Researcher: The target is PTS sugar transporter subunit IIA: MKITDILQPSAILLNTTFTKKEDALDAMIDALVSGGHITKADEARKAVFDREKIMSTGIGKGFALPHGKTNHITETVGAFMTLSEPLDFQALDQQPVTIIFMLIGRENTVGTHLRLLSRISRLMNKDSFRDSVSAAQTPEQVIALFAAEEEEMG

The starting minibinder is: SKENKDLVEGSYEIDELAETLDDKDLVVFGMIFFPDLFDEKQKRPLTEKEQKIFEEGKKTILKKIKKNEKIYKKIKAYGEKFLGENKYFKLLFQ

Predicted structure:
């Protein structure tokens, strides 16, 4: 399963502005709900926020990878956000975040979930890729950037 | 700070490790590094079959991270800070 298989174009939110981490996460969840990808928003929200309470998913380099599992979705789905203003995410390097990828999977697809997290993190570890997605102006540009990188990964 | 840089690099190295593992070892990897995704296995003892799979996967994972001393130290630093309460993480370095 590729990142482009689960990244929802209607849940790609570019050049946003938020002052609170929770509001950014809610906006991403709302986009997945509005796009018809999540049927029980409260359950998805709980899964993501419960995971975030354990330890921030702001893993460094201005990037956060909030994630959760629930049985109240039909398939693994992803949302993507860039922020025009850096957001305090309590990240591991204590740097603010400008890029967020949210991943929500089913309880019984843990292997798929882990491989997607791994692929996303591998791409976000690349300075050039973070710069490219930060400059993207349309959801289609974001998808094309992920697709090109995933083709290189094989 | 240097500590923060090591934690960030450790986090990314852990995440990237998953793509190098087959499906059997990936389950063990998740038990060690992503306990929230394996909550059921955290709450009960492993079966005899699960224990054998865990021991084999643990050896494979440790061998991969020990290939590079800098990576090993960064993954260990991250894990000790954030996964120190996870019983399967503790077993990785024993």
């Amino acid at each position: 399963m590729k990142i482009t298989d689960i990244l929802q174009p209607s849940a790609i939110l570019l050049n946003t502005t938020f002052t609170k981490k929770e509001d950014a996460l809610d906006a991403m969840i709302d986009a997945l709900v509005s796009g018809g990808h999540i049927t029980k928003a409260d359950e998805a929200r709980k899964a993501v926020f419960d995971r975030e309470k354990i330890m921030s998913t702001g893993i460094g380099k201005g990037f956060a990878l909030p994630h959760g599992k629930t049985n109240h979705i039909t398939e693994t789905v992803g949302a993507f956000m860039t922020l025009s203003e850096p957001l305090d995410f309590q990240a591991l390097d204590q740097q603010p975040v400008t890029i967020i990828f949210m991943l929500i999977g089913r309880e019984n697809t843990v292997g798929t979930h882990l491989r997607l997290l791994s692929r996303i993190s591998r791409l976000m570890n690349k300075d050039s890729f973070r710069d490219s997605v930060s400059a993207a102006q349309t959801p289609e540009q974001v998808i094309a950037l992920f697709a090109a990188e995933e083709e290189e990964m094989g | 700070s240097k500590e923060n840089k090591d934690l960030v690099e450790g986090s990314y190295e852990i995440d990237e490790l998953a793509e190098t593992l087959d499906d059997k070892d990936l389950v063990v990897f998740g038990m060690i590094f992503f306990p929230d995704l394996f909550d059921e296995k955290q709450k009960r003892p492993l079966t005899e079959k699960e224990q054998k799979i865990f021991e084999e996967g643990k050896k494979t994972i440790l061998k991969k991270i020990k290939k590079n001393e800098k990576i090993y130290k960064k993954i260990k630093a991250y894990g000790e800070k954030f996964l120190g309460e996870n019983k399967y993480f503790k077993l990785l370095f024993q």

Modeller: All structures and outcomes here come from computation, not from measurement.

Researcher: What happens on mutating glutamate 16 to proline, in the binder's first helix?

Modeller: Predicted affinity decreases sharply. Glu16 lies against the target's Arg122 and hydrogen-bonds to its Asn125, whereas the variant cannot be placed reliably. Proline lacks the backbone hydrogen that a helix needs, so it probably distorts this segment. The starting design remains the parent, the one we build on.

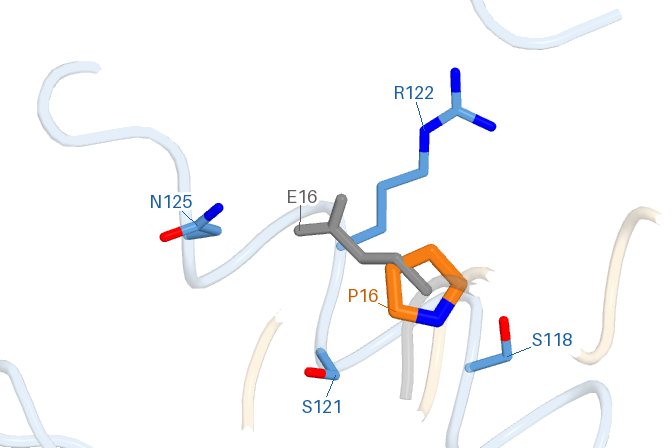
Glutamate 16 to proline, with the old side chain in gray, the new in orange, and target residues including Arg122 and Asn125 in blue. Here and below, any dashes link polar atoms that lie close in one sampled model; a bond that most other predictions lack is treated as absent in the text.

Researcher: What about glutamate 16 to methionine and glutamate 19 to glutamine, with tyrosine 78 to tryptophan in the fifth helix?

Modeller: Predicted affinity is about unchanged, and the parent stays. The binder sits differently, though. Glu19 forms salt bridges with the target's Arg119 and Arg122, while Gln19 hydrogen-bonds to the target backbone at Glu107 and Val110. Met16 and Trp78 find no consistent partners, whereas Tyr78 touches the target's Met55 and Leu92. These contacts do not explain the tie.

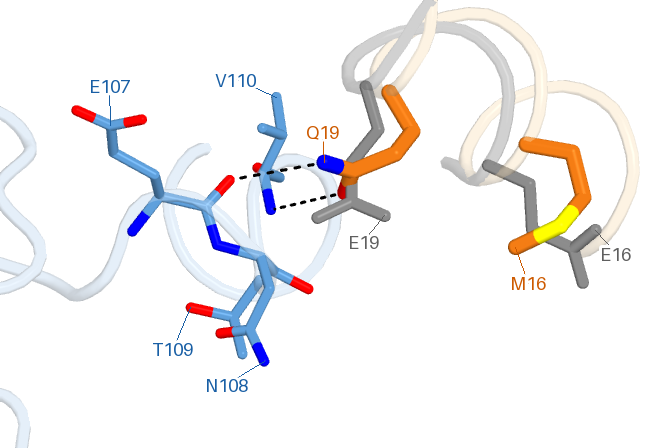
Glutamate 19 to glutamine and glutamate 16 to methionine, with the parent overlaid on the variant's pose, near target Glu107, Asn108 and Val110.

Researcher: And glutamate 19 to leucine alone, in the first helix?

Modeller: This variant is predicted to bind better and becomes the parent. Leu19 gives up the salt bridges but still rests against the target's Ser118, Arg119 and Arg122. The binder's Glu16 now pairs with Arg122, losing its hydrogen bond to Asn125. Leucine may suit the nonpolar stems of the arginines while Glu16 takes over the charge pairing.

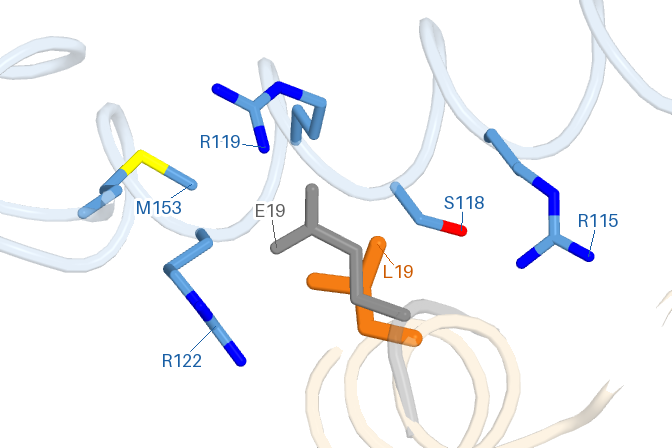
Glutamate 19 to leucine, beside target Ser118, Arg119 and Arg122.

Researcher: Suppose we combine valine 8 to alanine, glutamate 16 to leucine and, in a loop, leucine 37 to tyrosine.

Modeller: That is expected to reduce affinity greatly. In the parent, Val8 touches the target's Gly60, Leu92 and Asp93, Glu16 pairs with its Arg122, and Leu37 nestles against its Lys69, His113 and Leu114. The variant has no dependable placement. Lost packing, lost charge or crowding could each contribute.

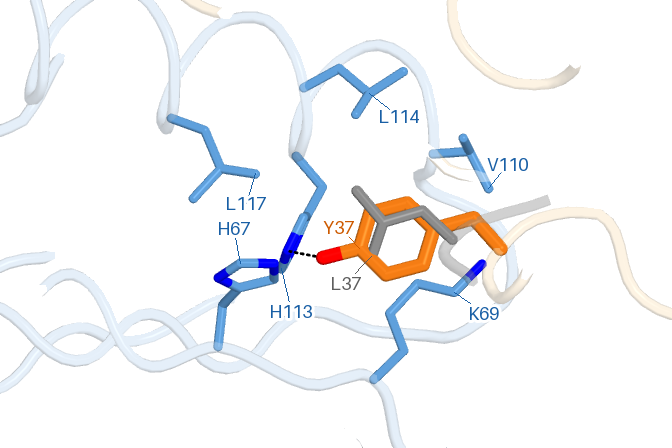
Leucine 37 to tyrosine, among target Lys69, Val110, His113 and Leu114.

Researcher: How does glycine 30 to phenylalanine fare, in the second helix?

Modeller: It is predicted to bind much worse. Gly30 only grazes the target's Leu114. Phe30 reaches both Leu114 and Leu117, but the binder shifts to a different pose. The ring probably does not fit the original arrangement, even though its hydrophobic character suits those leucines.

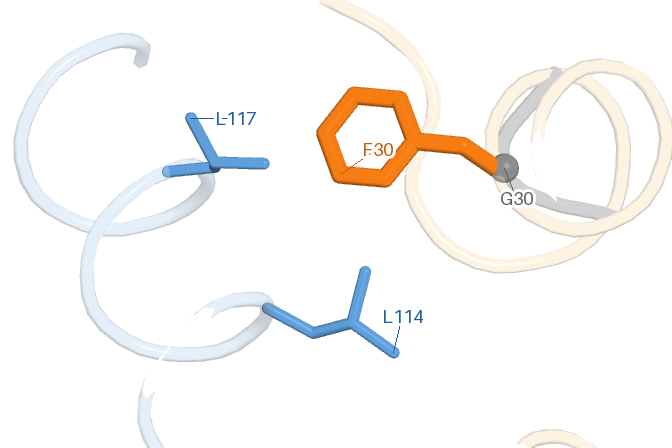
Glycine 30 to phenylalanine, with the parent overlaid on the variant's pose, near target Leu114 and Leu117.

Researcher: What of leucine 19 to tryptophan, plus the loop mutations phenylalanine 34 to valine and leucine 37 to lysine?

Modeller: Predicted affinity decreases steeply, and no trustworthy pose emerges. The parent's Leu19 lies along the target's Arg119 and Arg122, while its Phe34 and Leu37 cover the target's Leu114. Shrinking one covering residue and charging the other may spoil that hydrophobic patch, though the bulky tryptophan could also be responsible.

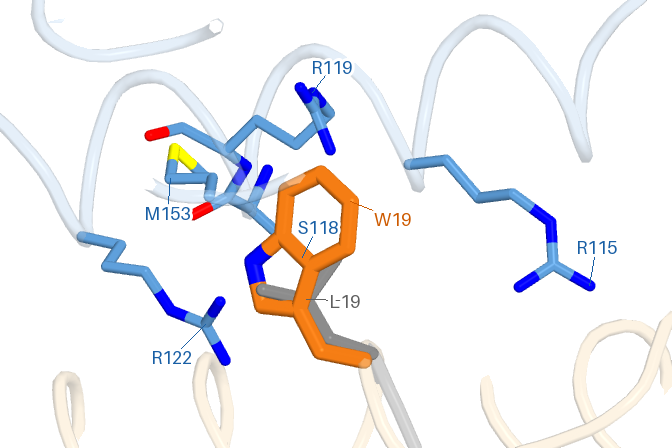
Leucine 19 to tryptophan, overlaid on the parent's pose, near target Ser118, Arg119 and Arg122.

Researcher: Take tyrosine 12 to leucine in the first helix, phenylalanine 29 to tyrosine in the second, and aspartate 36 to glutamine in the loop.

Modeller: Together they are expected to hurt badly. The parent's Tyr12 contacts the target's Ile59, Ser121 and Asn125, Phe29 touches its Leu114, and Asp36 forms a salt bridge with its Arg51. The variant's position is too uncertain to show which interactions survive, and no single mutation can be blamed.

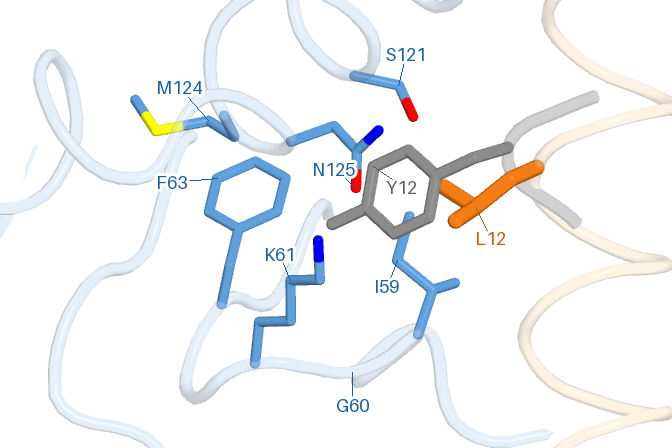
Tyrosine 12 to leucine, near target Ile59, Ser121 and Asn125.

Researcher: What does leucine 19 to isoleucine do?

Modeller: It is predicted to bind worse, so leucine stays. Ile19 keeps the target's Ser118 and Arg122 but misses Arg119, and the binder's Asp15 and Glu16 also lose some packing. Isoleucine is the same size but branches nearer the backbone, which suggests that shape matters here as well as hydrophobicity.

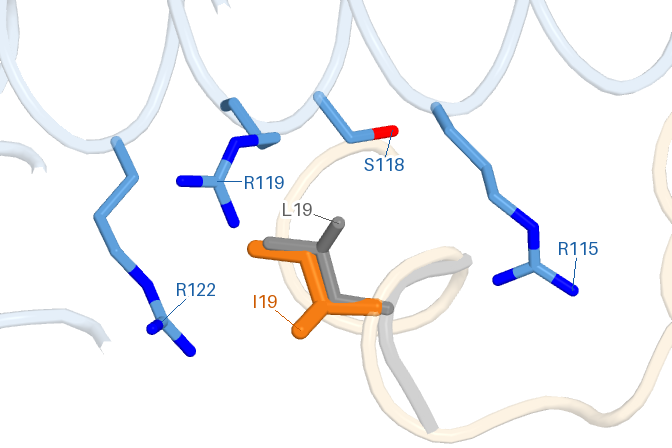
Leucine 19 to isoleucine, beside target Ser118, Arg119 and Arg122.

Researcher: And tyrosine 12 to glutamine?

Modeller: A large decrease in affinity is predicted. Gln12 touches and hydrogen-bonds to the target's Asn125, but loses the tyrosine's contacts with Ile59 and Ser121. A hydrogen bond apparently cannot replace a broad ring that spans a target loop and helix.

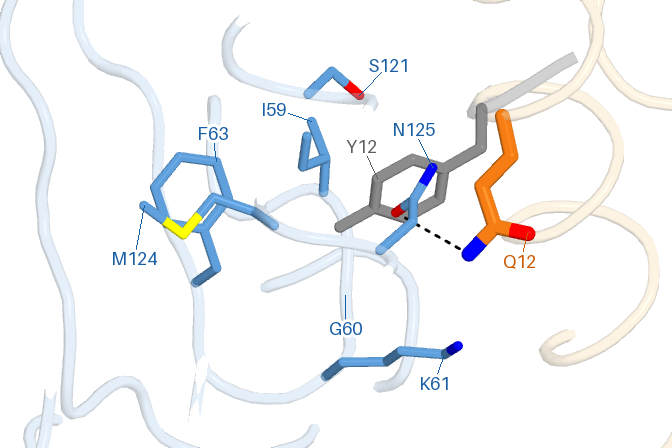
Tyrosine 12 to glutamine, with target Ile59, Ser121 and Asn125.

Researcher: One helical turn along, how about aspartate 15 to histidine?

Modeller: Predicted affinity increases greatly, making this the new parent. Asp15 already contacts the target's Ser118 and Ser121. His15 hydrogen-bonds to both and also reaches Leu117, while the binder's Tyr12 regains a contact with the target's Lys61. The imidazole ring probably suits this mixed surface by offering polar atoms to the serines and a flat face to the leucine.

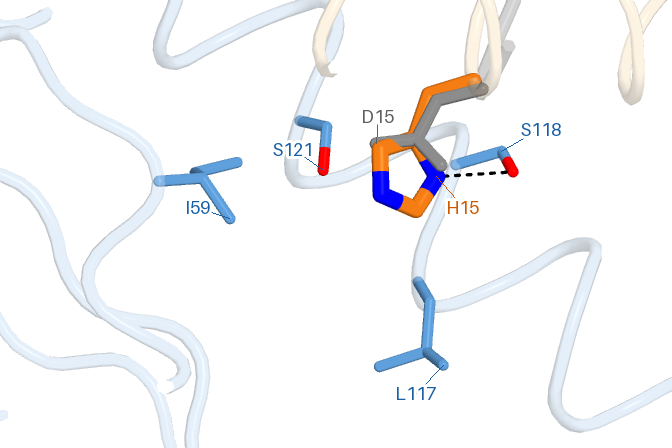
Aspartate 15 to histidine, near target Leu117, Ser118 and Ser121.

Researcher: What about aspartate 22 to asparagine, in the loop after that helix?

Modeller: Expected affinity hardly moves, and the mutation is not kept. Either residue merely brushes the target's Arg115, so the charge here seems to matter little.

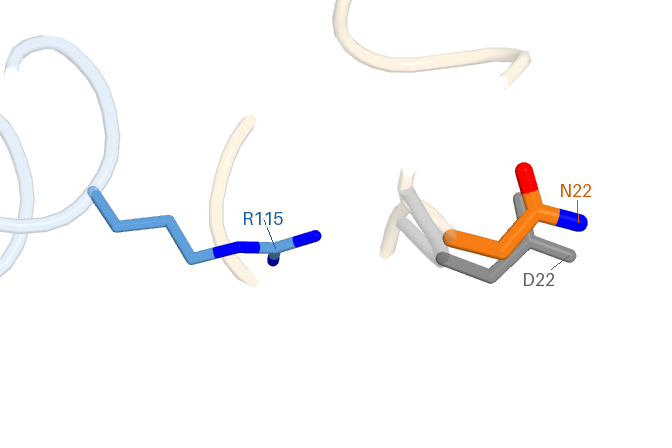
Aspartate 22 to asparagine, beside target Arg115.

Researcher: Consider tyrosine 12 to tryptophan and histidine 15 to proline, with leucine 26 to phenylalanine in the second helix.

Modeller: This variant is predicted to bind far worse. Trp12 makes broad contact, extending to the target's Met124, and Phe26 keeps the same target partners, Gly111, Leu114 and Arg115. Pro15, however, loses the hydrogen bonds to the serines and the contact with Leu117, and may bend the helix. It is a plausible culprit, but its effect is not isolated.

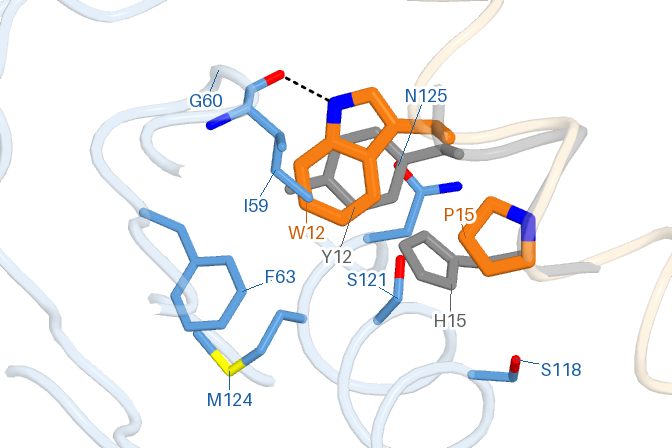
Tyrosine 12 to tryptophan and histidine 15 to proline, near target Ile59, Ser118, Ser121 and Met124.

Researcher: How do valine 8 to leucine, glutamate 16 to aspartate and phenylalanine 34 to tryptophan do together?

Modeller: They are expected to reduce affinity severely. Leu8 retains the target's Gly60 and Asp93 but loses Lys61 and Leu92. Asp16 keeps the salt bridge to the target's Arg122 without lying against it. Trp34 adds the target's Leu117 and a hydrogen bond to its His67. Poorer packing along the first helix may outweigh those additions.

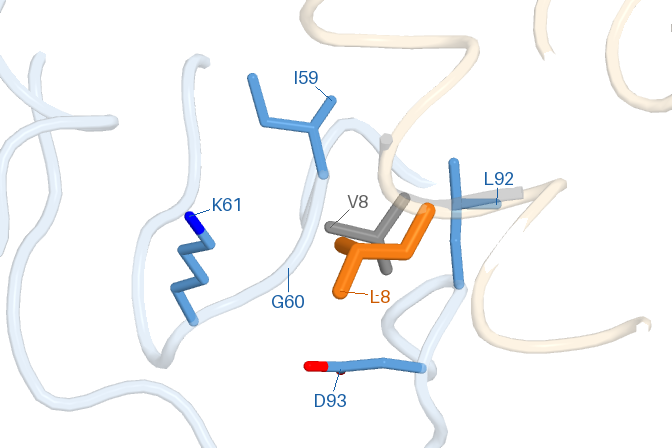
Valine 8 to leucine, among target Gly60, Lys61, Leu92 and Asp93.

Researcher: And phenylalanine 34 to tyrosine by itself?

Modeller: It is predicted to bind about as well as the parent, which we keep. Tyr34 still touches the target's Leu114 and adds Leu117, but the binder's His15 loses that leucine and its hydrogen bond to the target's Ser118. The changes may cancel.

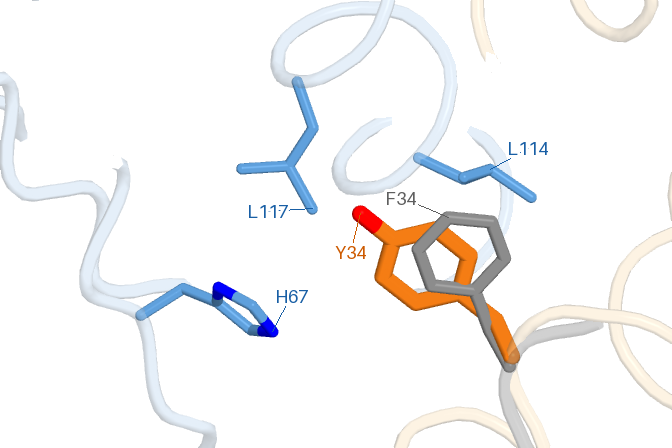
Phenylalanine 34 to tyrosine, near target His67, Leu114 and Leu117.

Researcher: What about serine 11 to phenylalanine in the first helix, phenylalanine 38 to tyrosine in the loop, and lysine 41 to tyrosine in the third helix?

Modeller: The combination is expected to enhance affinity, and all three are kept. Ser11 scarcely reaches the target's Ile59, whereas Phe11 settles against it. Tyr38 keeps the target's Val110 and adds Leu114, while position 41 has no lasting contact before or after. Better coverage of hydrophobic surface may outweigh losses elsewhere, including Tyr12's hydrogen bond to the target's Gly60 backbone, but no one mutation can take the credit.

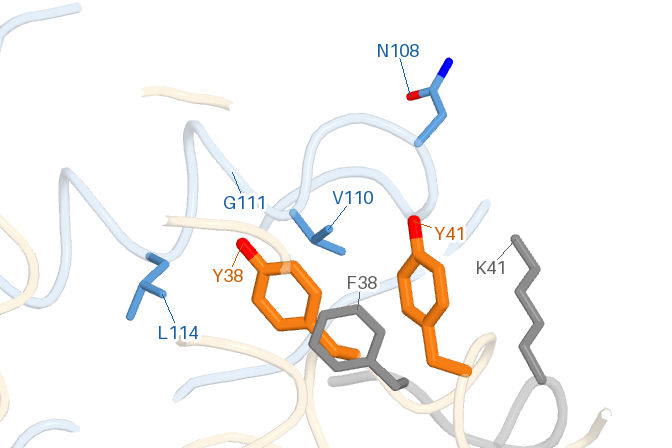
Phenylalanine 38 to tyrosine and lysine 41 to tyrosine, with target Asn108, Val110 and Leu114.

Researcher: Which design is best overall?

Modeller: That variant, which is predicted to bind far better than the start. It carries Phe11, His15, Leu19, Tyr38 and Tyr41: SKENKDLVEGFYEIHELALTLDDKDLVVFGMIFFPDLYDEYQKRPLTEKEQKIFEEGKKTILKKIKKNEKIYKKIKAYGEKFLGENKYFKLLFQ

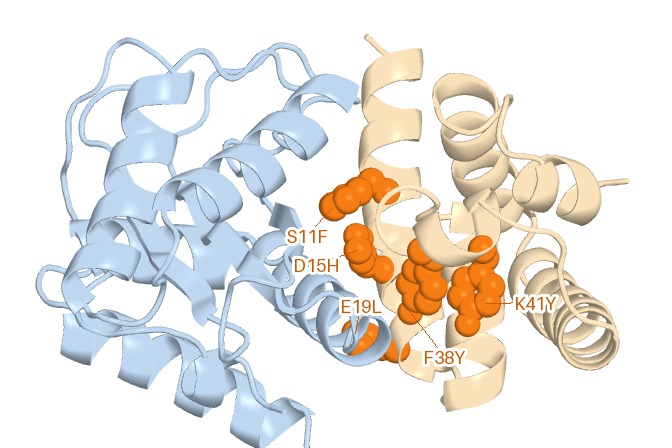
The whole final complex, with the target pale blue, the binder pale orange and side chains that differ from the start as orange spheres.

Researcher: What does this target want from a binder?

Modeller: The predictions favor close packing along the target's helix from Val110 to Asn125. On the binder's first helix, that means an aromatic tyrosine at 12, a histidine at 15 that both packs and hydrogen-bonds, and leucine at 19, in preference to glutamate or isoleucine, against the target's arginines. Val8 and the salt-bridging Glu16 appear worth keeping, though much of that evidence comes from combined mutations.

The binder's Leu26, Phe34, Leu37 and Tyr38 supply nonpolar surface around the target's Leu114, and Phe11 covers its Ile59, with Phe11 and Tyr38 supported only as a set with Tyr41. The predictions argue against proline in the first helix, a bulky ring at 30 and trading Tyr12 for a flexible polar side chain. Added contacts seem to pay only when the binder keeps its pose and the packing of its first helix.